User: The target is a nuclear transport factor 2 family protein from Mesorhizobium.

Target sequence: MTKISKNYSDVAEMLGQYFDGLYNCDAPLLGHVFHPKAQLATVSEGNLATVDIPGWLEVVAKRESPASRKEARVDRILSIEFGSQNTASARVQCAIGPKLFTDFLSLVLLADGWKIMAKVYQFEPLD

Starting minibinder: QHHLSPEDEEEAYRLMQEFLREFQERIFKRRLKARAKGMSPKEIRRRVKKEKKEFKEFLKEFDKALEKRGLV

The predicted pose of the binder on its target:
Amino acid sequence: MTKISKNYSDVAEMLGQYFDGLYNCDAPLLGHVFHPKAQLATVSEGNLATVDIPGWLEVVAKRESPASRKEARVDRILSIEFGSQNTASARVQCAIGPKLFTDFLSLVLLADGWKIMAKVYQFEPLD
Amino acid sequence: QHHLSPEDEEEAYRLMQEFLREFQERIFKRRLKARAKGMSPKEIRRRVKKEKKEFKEFLKEFDKALEKRGLV
Repeated sequence: MTKISKNYSDVAEMLGQYFDGLYNCDAPLLGHVFHPKAQLATVSEGNLATVDIPGWLEVVAKRESPASRKEARVDRILSIEFGSQNTASARVQCAIGPKLFTDFLSLVLLADGWKIMAKVYQFEPLD
Repeated sequence: QHHLSPEDEEEAYRLMQEFLREFQERIFKRRLKARAKGMSPKEIRRRVKKEKKEFKEFLKEFDKALEKRGLV
């Protein structure tokens, strides 16, 4: 396996855990792939909406999961771009209910693997 | 083993981005079609496992493409 394939594989593995975490509303798994200091942000009706990881994980833990609704798995990695050996970005998509989310993810490599430091996102109707 | 020149490394990353885009588009179209049909929980788990294996095979094909281009 080349260095380039290894780097992509490592990020893709973490993104797979991210997708699994969303699909199952698996708060412990999502807490593993996000850094505790990470932020989620979007714009809703012209206003900034943000949430930190502890607050988001509390919401996720109470949410009915796509898995419990027997939803199909619909996700993909649009791109992975490396800024250095320990910095990267990814653009991904994930369908949850009637919404197709597009996430811009900022990533750092730490001793225990790649972590998400920021998720800036938006959604559109899936259909 | 020689380190790739900055230019060759950049070409290798561009090639991976194109290979990844094509692979992910194929998987995404397949998943959208499957969504329209509906799937049991067992079928969903089987699909995810198969796609993880397909991704490992994709990485091997990419490495072969780099070797053929002298980018390793």

Reply: All structures here are computed, and each verdict rests on a predicted interface rather than a measured affinity.

User: What does p.Ala12Met/p.Phe62Tyr do to the binder? Ala12, in helix 1, grazes the target's Ile4, and Phe62, in helix 2, rests against it.

Reply: Predicted affinity falls, so the starting design stays. Met12 and Tyr62 both lie against target Ile4. The longer side chain or the added hydroxyl may suit this hydrophobic spot poorly, but their effects cannot be separated.

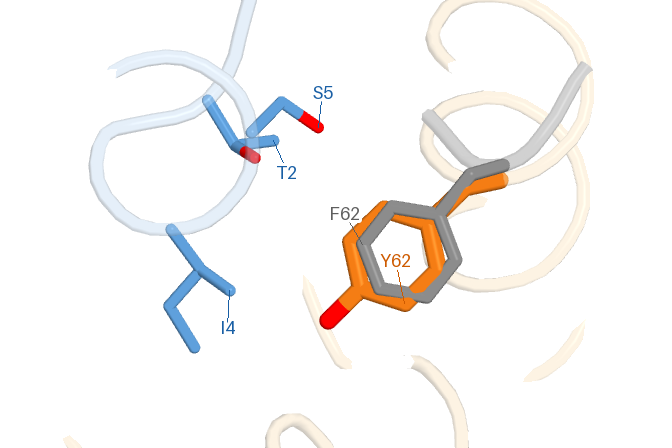
The p.Phe62Tyr swap near target Thr2, Ile4 and Ser5, with the old side chain gray, the new one orange and target residues blue. Dashes in these pictures mark polar contacts in a single prediction; only those that persist from model to model count as bonds in the text.

User: And p.Asp63Glu? In helix 2, Asp63 touches the target's Met1 and Thr2, and hydrogen-bonds to Ser5 and to Thr2, including its backbone.

Reply: The modelled interface deteriorates sharply, and the swap is dropped. The mutant cannot be placed reliably on the target. Since the charge is unchanged, glutamate's extra length is the likely problem.

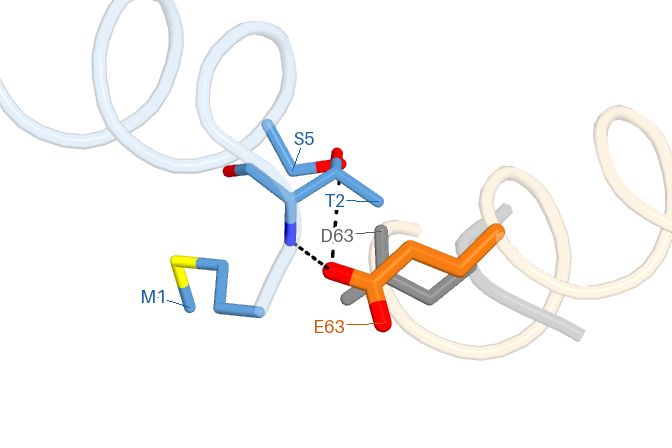
The p.Asp63Glu swap beside target Met1, Thr2 and Ser5.

User: What about p.Leu4Met? Leu4 sits in a binder loop and has no lasting contact with the target.

Reply: This is predicted to be helpful, and the mutant becomes the best design so far. Met4 just brushes target Ile4. Flexible methionine may reach that hydrophobic side chain more easily, though so faint a contact explains little.

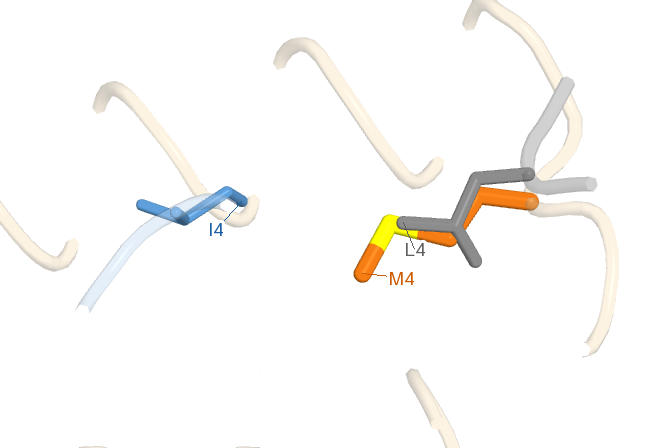
The p.Leu4Met swap near target Ile4.

User: With Met4 in place, how does p.Asp63Glu fare? Asp63 has the same contacts with target Met1, Thr2 and Ser5.

Reply: Predicted binding is greatly reduced, so Asp63 stays. Glu63 keeps those contacts, and binder Arg31 gains a hydrogen bond to the backbone of target Asp75. However, binder Ile44 loses target Arg73, and binder Leu59 loses target Ser5. Accommodating the longer side chain may displace helix 2.

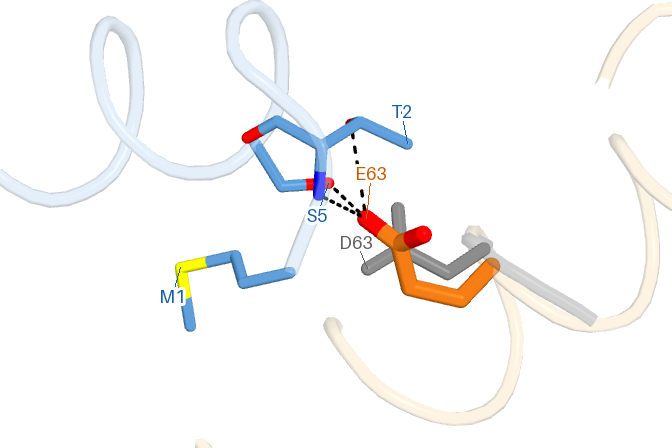
The p.Asp63Glu swap with target Met1, Thr2 and Ser5.

User: Take p.Gln24Ala/p.Val48Leu. Gln24, in helix 1, lies against target Ile77 and hydrogen-bonds to its backbone, while Val48, in helix 2, touches target Arg73.

Reply: The pair is predicted to be harmful and is set aside. On the target, Leu48 still meets Arg73, but Ala24 touches Arg76 instead of Ile77. Losing Ile77 may outweigh the contacts gained elsewhere, although Leu48 could share the blame.

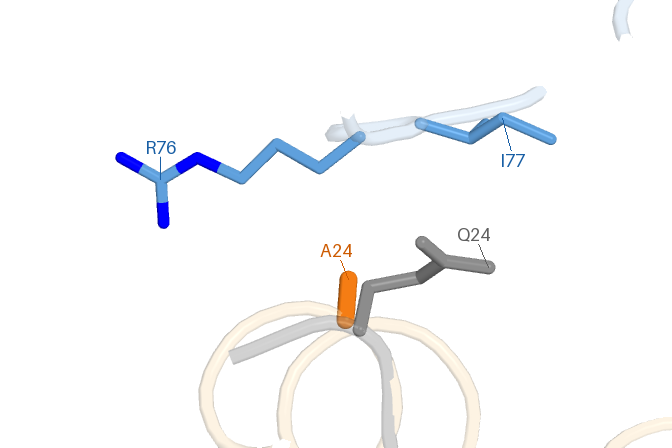
The p.Gln24Ala swap near target Arg76 and Ile77.

User: How about p.Gln24Asn/p.Leu32Phe? Gln24 holds target Ile77, and Leu32, also in helix 1, leans on target Val74.

Reply: Predicted affinity falls steeply, and neither swap is kept. No dependable bound arrangement emerges. Asparagine may be too short to reach target Ile77, or phenylalanine too bulky beside target Val74.

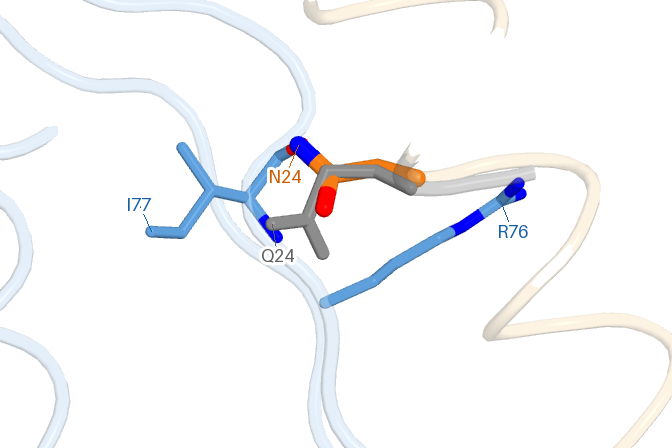
The p.Gln24Asn swap beside target Arg76 and Ile77.

User: What happens with p.Phe28Trp? Phe28, in helix 1, rests on the target's Val74 and Arg76.

Reply: The modelled interface improves, making this the best design so far. Trp28 keeps both partners and adds target Asp75 and Leu100, while binder Arg31 and Leu32 give up target Val74. The broader ring probably covers this strand surface more fully.

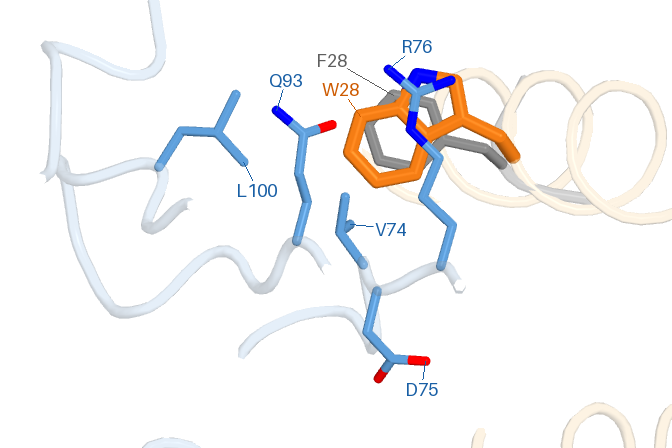
The p.Phe28Trp swap among target Val74, Asp75, Arg76, Gln93 and Leu100.

User: And p.Gln24Arg/p.Ile44Leu? Gln24 bonds to the backbone of target Ile77, and Ile44, in helix 2, touches target Arg73.

Reply: Together they are predicted to be very harmful, so both are discarded. The binder's position becomes uncertain. Arg24 would bring positive charge near target Arg76, and leucine's different branching might fit poorly against target Arg73, but neither explanation is tested alone.

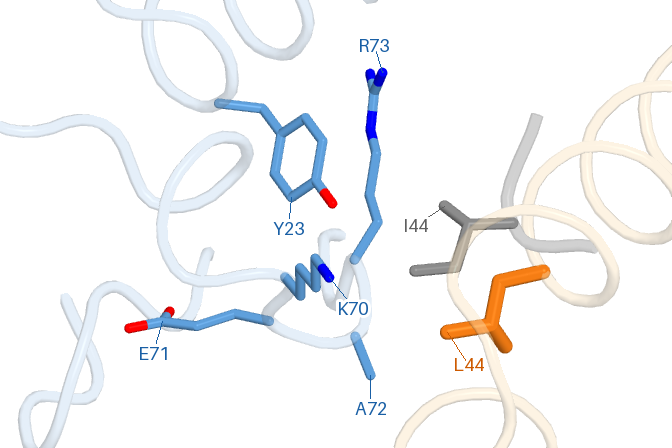
The p.Ile44Leu swap near target Tyr23, Lys70, Glu71, Ala72 and Arg73.

User: Consider p.Leu20Val/p.Leu66Lys. Leu20, in helix 1, sits against target Tyr8 and Ile80, and Leu66, in helix 2, against target Thr2.

Reply: Predicted binding is much reduced, and the best design so far stands. There is no trustworthy complex to inspect. Valine could leave a hydrophobic patch underfilled, while lysine puts charge where a nonpolar contact was. Either might matter.

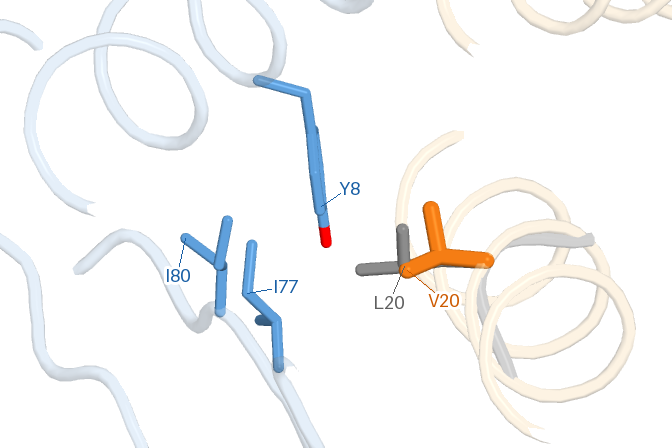
The p.Leu20Val swap beside target Tyr8, Ile77 and Ile80.

User: What does p.Leu66Glu do on its own? Leu66 touches target Thr2.

Reply: The modelled interface deteriorates, so leucine remains. Glu66 makes no persistent target contact. Binder Met16 picks up target Ser5, but binder Met4 and Phe62 both lose target Ile4. A charged residue here probably loosens the nonpolar packing around the start of the target chain.

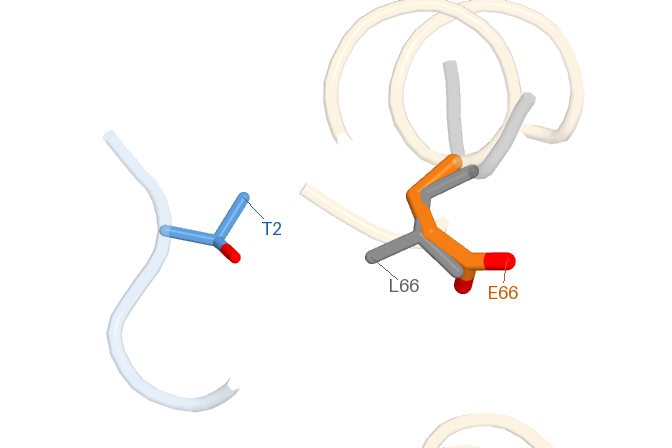
The p.Leu66Glu swap near target Thr2.

User: How does p.Trp28Leu fare? Trp28 covers target Val74, Asp75, Arg76 and Leu100.

Reply: Predicted affinity drops a long way, and Trp28 is retained. Of those partners, Leu28 keeps only Arg76. Binder Leu32 regains target Val74, but binder Gln24 loses its backbone hydrogen bond and binder Pro41 leaves target Lys70. With tryptophan ahead of both phenylalanine and leucine, this site seems to reward a large, flat ring.

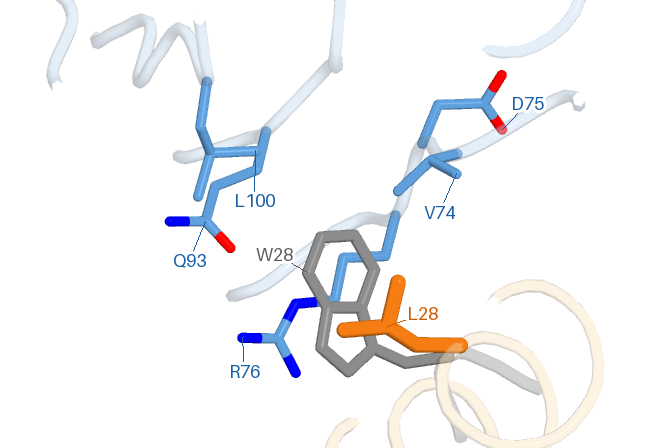
The p.Trp28Leu swap among target Val74, Asp75, Arg76, Gln93 and Leu100.

User: What about p.Glu9Lys? Glu9, in helix 1, only skims target Ile4.

Reply: The charge reversal is predicted to be harmful and is not adopted. Lys9 has no regular target partner, and binder Tyr13 loses its hydrogen bond to target Asn7. Repulsion from the target's Lys3 is possible, but the contacts do not establish a cause.

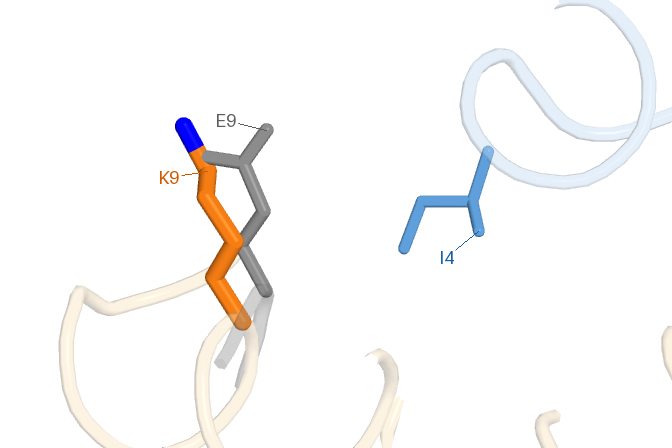
The p.Glu9Lys swap near target Ile4.

User: And p.Gln24His by itself? Gln24 both touches target Ile77 and hydrogen-bonds to its backbone.

Reply: The modelled interface deteriorates badly, so Gln24 stays. His24 still touches target Ile77 but lacks the hydrogen bond. Binder Tyr13 also loses its bond to target Asn7, while binder Ile44 gains target Ala72. A rigid ring may fit poorly where a slender, flexible side chain lay.

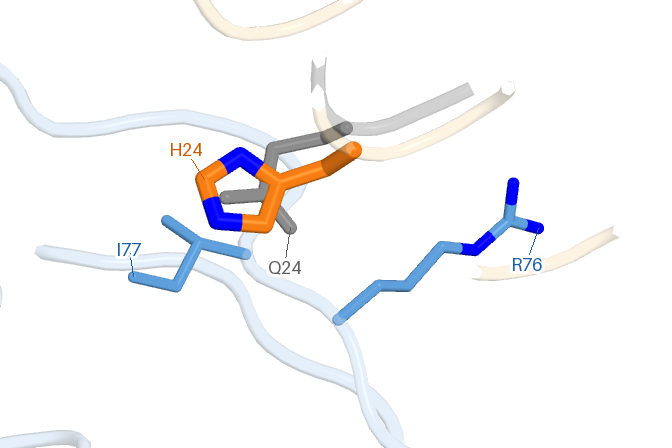
The p.Gln24His swap beside target Arg76 and Ile77.

User: Take p.Arg31Trp. Arg31, in helix 1, forms a salt bridge with target Asp75 and lies against the like-charged target Arg73.

Reply: Predicted binding is strongly reduced, and the swap is rejected. Trp31 touches target Arg73 and Val74, with no salt bridge. Binder Tyr13 loses its bond to target Asn7, and binder Pro41 its contact with target Lys70. Another bulky ring beside binder Trp28 may crowd the site.

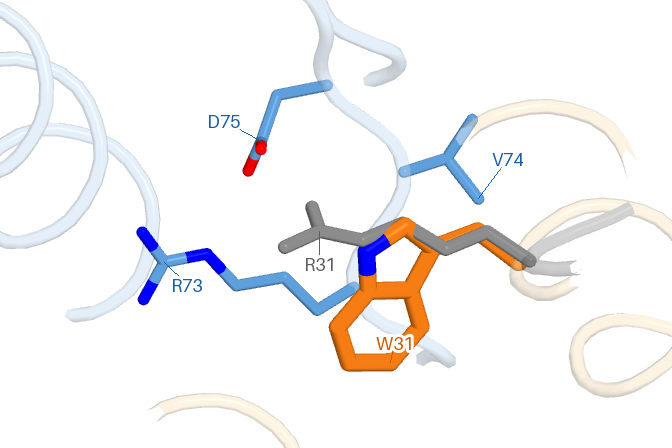
The p.Arg31Trp swap with target Arg73, Val74 and Asp75.

User: What happens with p.Leu20Phe/p.Arg31Ala? Leu20 touches target Tyr8 and Ile80, while Arg31 pairs with target Asp75 next to target Arg73.

Reply: Predicted affinity rises, and this mutant is now the best design so far. On the target, Phe20 adds Ile77 to Tyr8 and Ile80, and Ala31 touches Val74. Binder Phe55 gains target Ser9, while binder Met4 and Pro41 lose contacts. Fuller hydrophobic packing or relief from repulsion by target Arg73 could explain the gain, so neither swap gets sole credit. The salt bridge appears dispensable here.

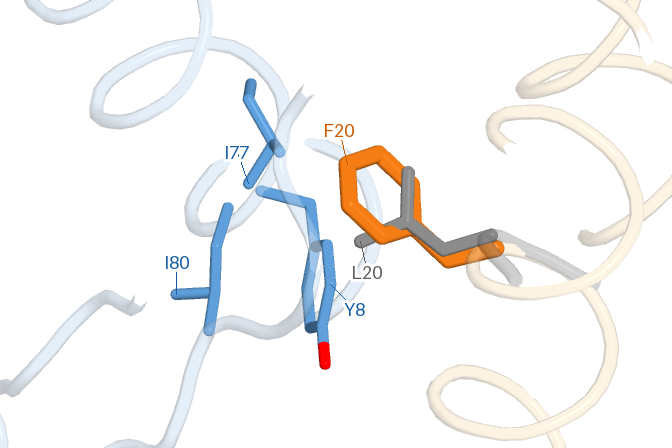
The p.Leu20Phe swap among target Tyr8, Ile77 and Ile80.

User: How about p.Glu9Gln? Glu9 lightly brushes target Lys3 and Ile4.

Reply: It is predicted to be harmless but brings no gain, so Glu9 stays. Gln9 makes no consistent target contact. This peripheral position seems to tolerate losing its negative charge better than reversing it.

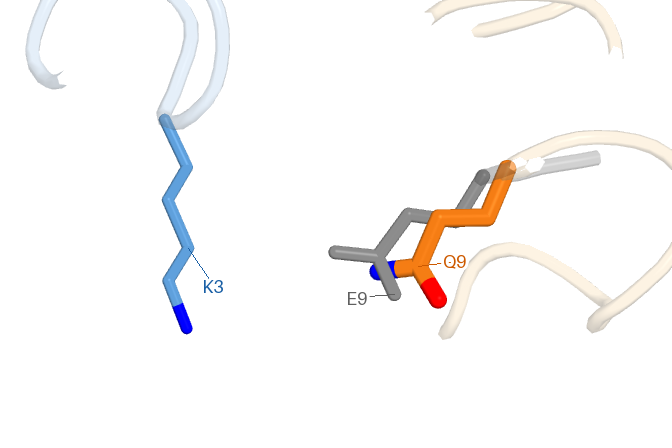
The p.Glu9Gln swap near target Lys3.

User: And p.Tyr13Glu/p.Glu18Lys, both in helix 1? Tyr13 lies against target Ile4, Tyr8 and Phe82 and hydrogen-bonds to target Asn7. Glu18 has no stable target contact.

Reply: Predicted binding is essentially unchanged, and the pair is not carried forward. Glu13 trades tyrosine's contacts for a hydrogen bond to target Tyr8, and Lys18 stays clear of the target. The new bond may compensate, or Tyr13 may matter less than its contacts suggest.

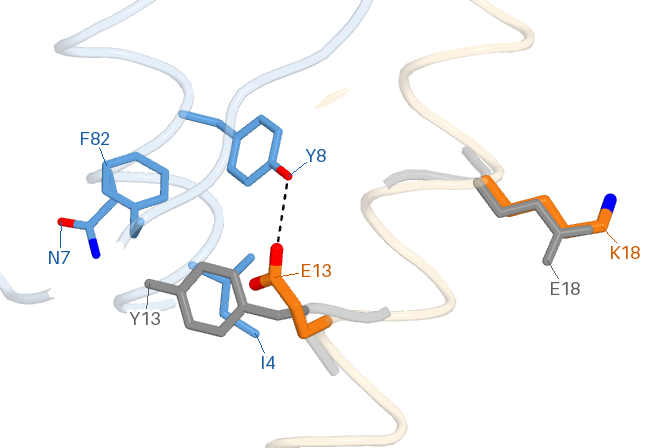
The p.Tyr13Glu/p.Glu18Lys swaps, with target Ile4, Asn7, Tyr8 and Phe82.

User: What does p.Ala12Gly/p.Gln24Met do? Ala12 grazes target Ile4, and Gln24 has its contact and backbone hydrogen bond with target Ile77.

Reply: Predicted affinity holds about level, so the best design so far stands. Gly12 still skims target Ile4, and Met24 touches target Ile77 without the hydrogen bond. Binder Met4 regains target Ile4 and binder Leu66 target Thr2, while binder Trp28 loses target Gln93. Methionine resembles glutamine in length and flexibility, so shape may count for more than the bond, though Gly12 complicates the comparison.

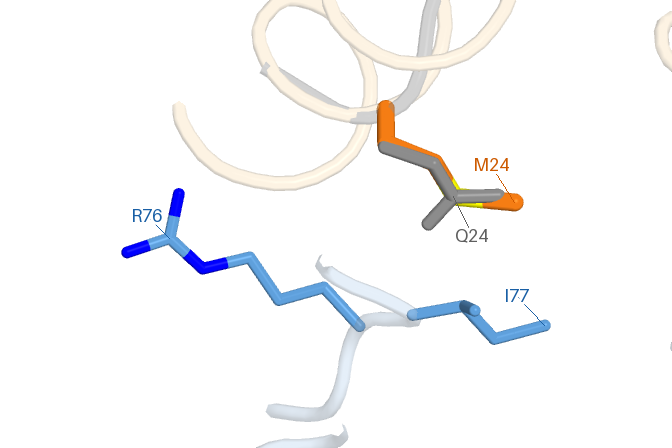
The p.Gln24Met swap beside target Arg76 and Ile77.

User: How does p.Phe20Tyr/p.Asp63Gln fare? Phe20 nestles against target Tyr8, Ile77 and Ile80, and Asp63 touches target Met1 and hydrogen-bonds to target Thr2 and Ser5.

Reply: The modelled interface deteriorates severely, and neither swap is kept. The mutant finds no convincing placement. Gln63 is longer than aspartate, like the disfavored glutamate, and Tyr20 might bury a hydroxyl in a hydrophobic patch. Either or both could be responsible.

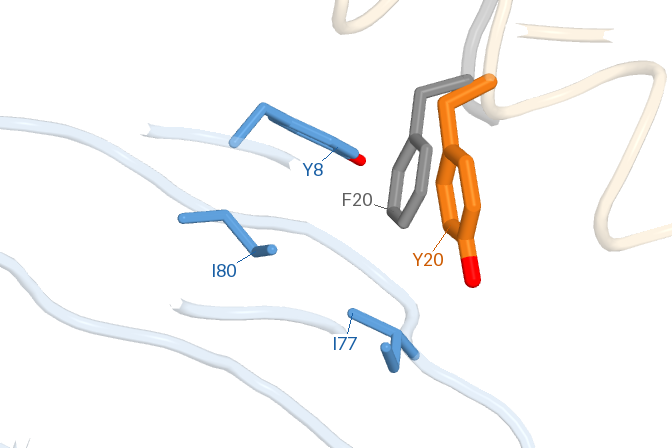
The p.Phe20Tyr swap among target Tyr8, Ile77 and Ile80.

User: Which design is best overall?

Reply: The one carrying p.Leu4Met/p.Leu20Phe/p.Phe28Trp/p.Arg31Ala. Its predicted binding is greatly improved over the start, and its interface is modelled with confidence.

Final sequence: QHHMSPEDEEEAYRLMQEFFREFQERIWKRALKARAKGMSPKEIRRRVKKEKKEFKEFLKEFDKALEKRGLV

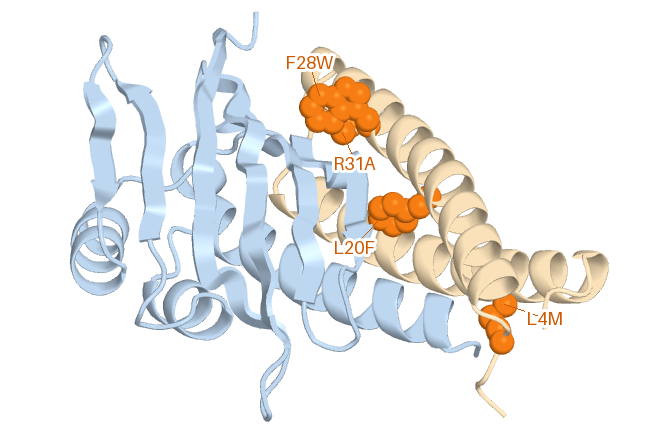
The whole final complex, with the target pale blue, the binder pale orange and the side chains that differ from the start as orange spheres.

User: What does this target want from a binder?

Reply: In helix 1, the predictions favor tryptophan at binder position 28, spread over target Val74, Asp75, Arg76, Gln93 and Leu100. They also favor phenylalanine at 20, against target Tyr8, Ile77 and Ile80, together with alanine at 31. Position 24 appears to need a slender side chain that reaches target Ile77, either glutamine or possibly methionine.

In helix 2, they favor short, acidic Asp63 for hydrogen bonds to target Thr2 and Ser5, with nonpolar Leu66 nearby. Binder Phe55, Leu59 and Phe62 line the target's first helix, and binder Ile44 and Val48 meet target Arg73, though none of these is tested alone. Methionine is preferred to leucine at binder position 4, for unclear reasons, and positions 13 and 18 tolerate a joint change.

The predictions argue against leucine at binder position 28, histidine at 24, tryptophan at 31, glutamate at 63 or 66, and lysine at 9.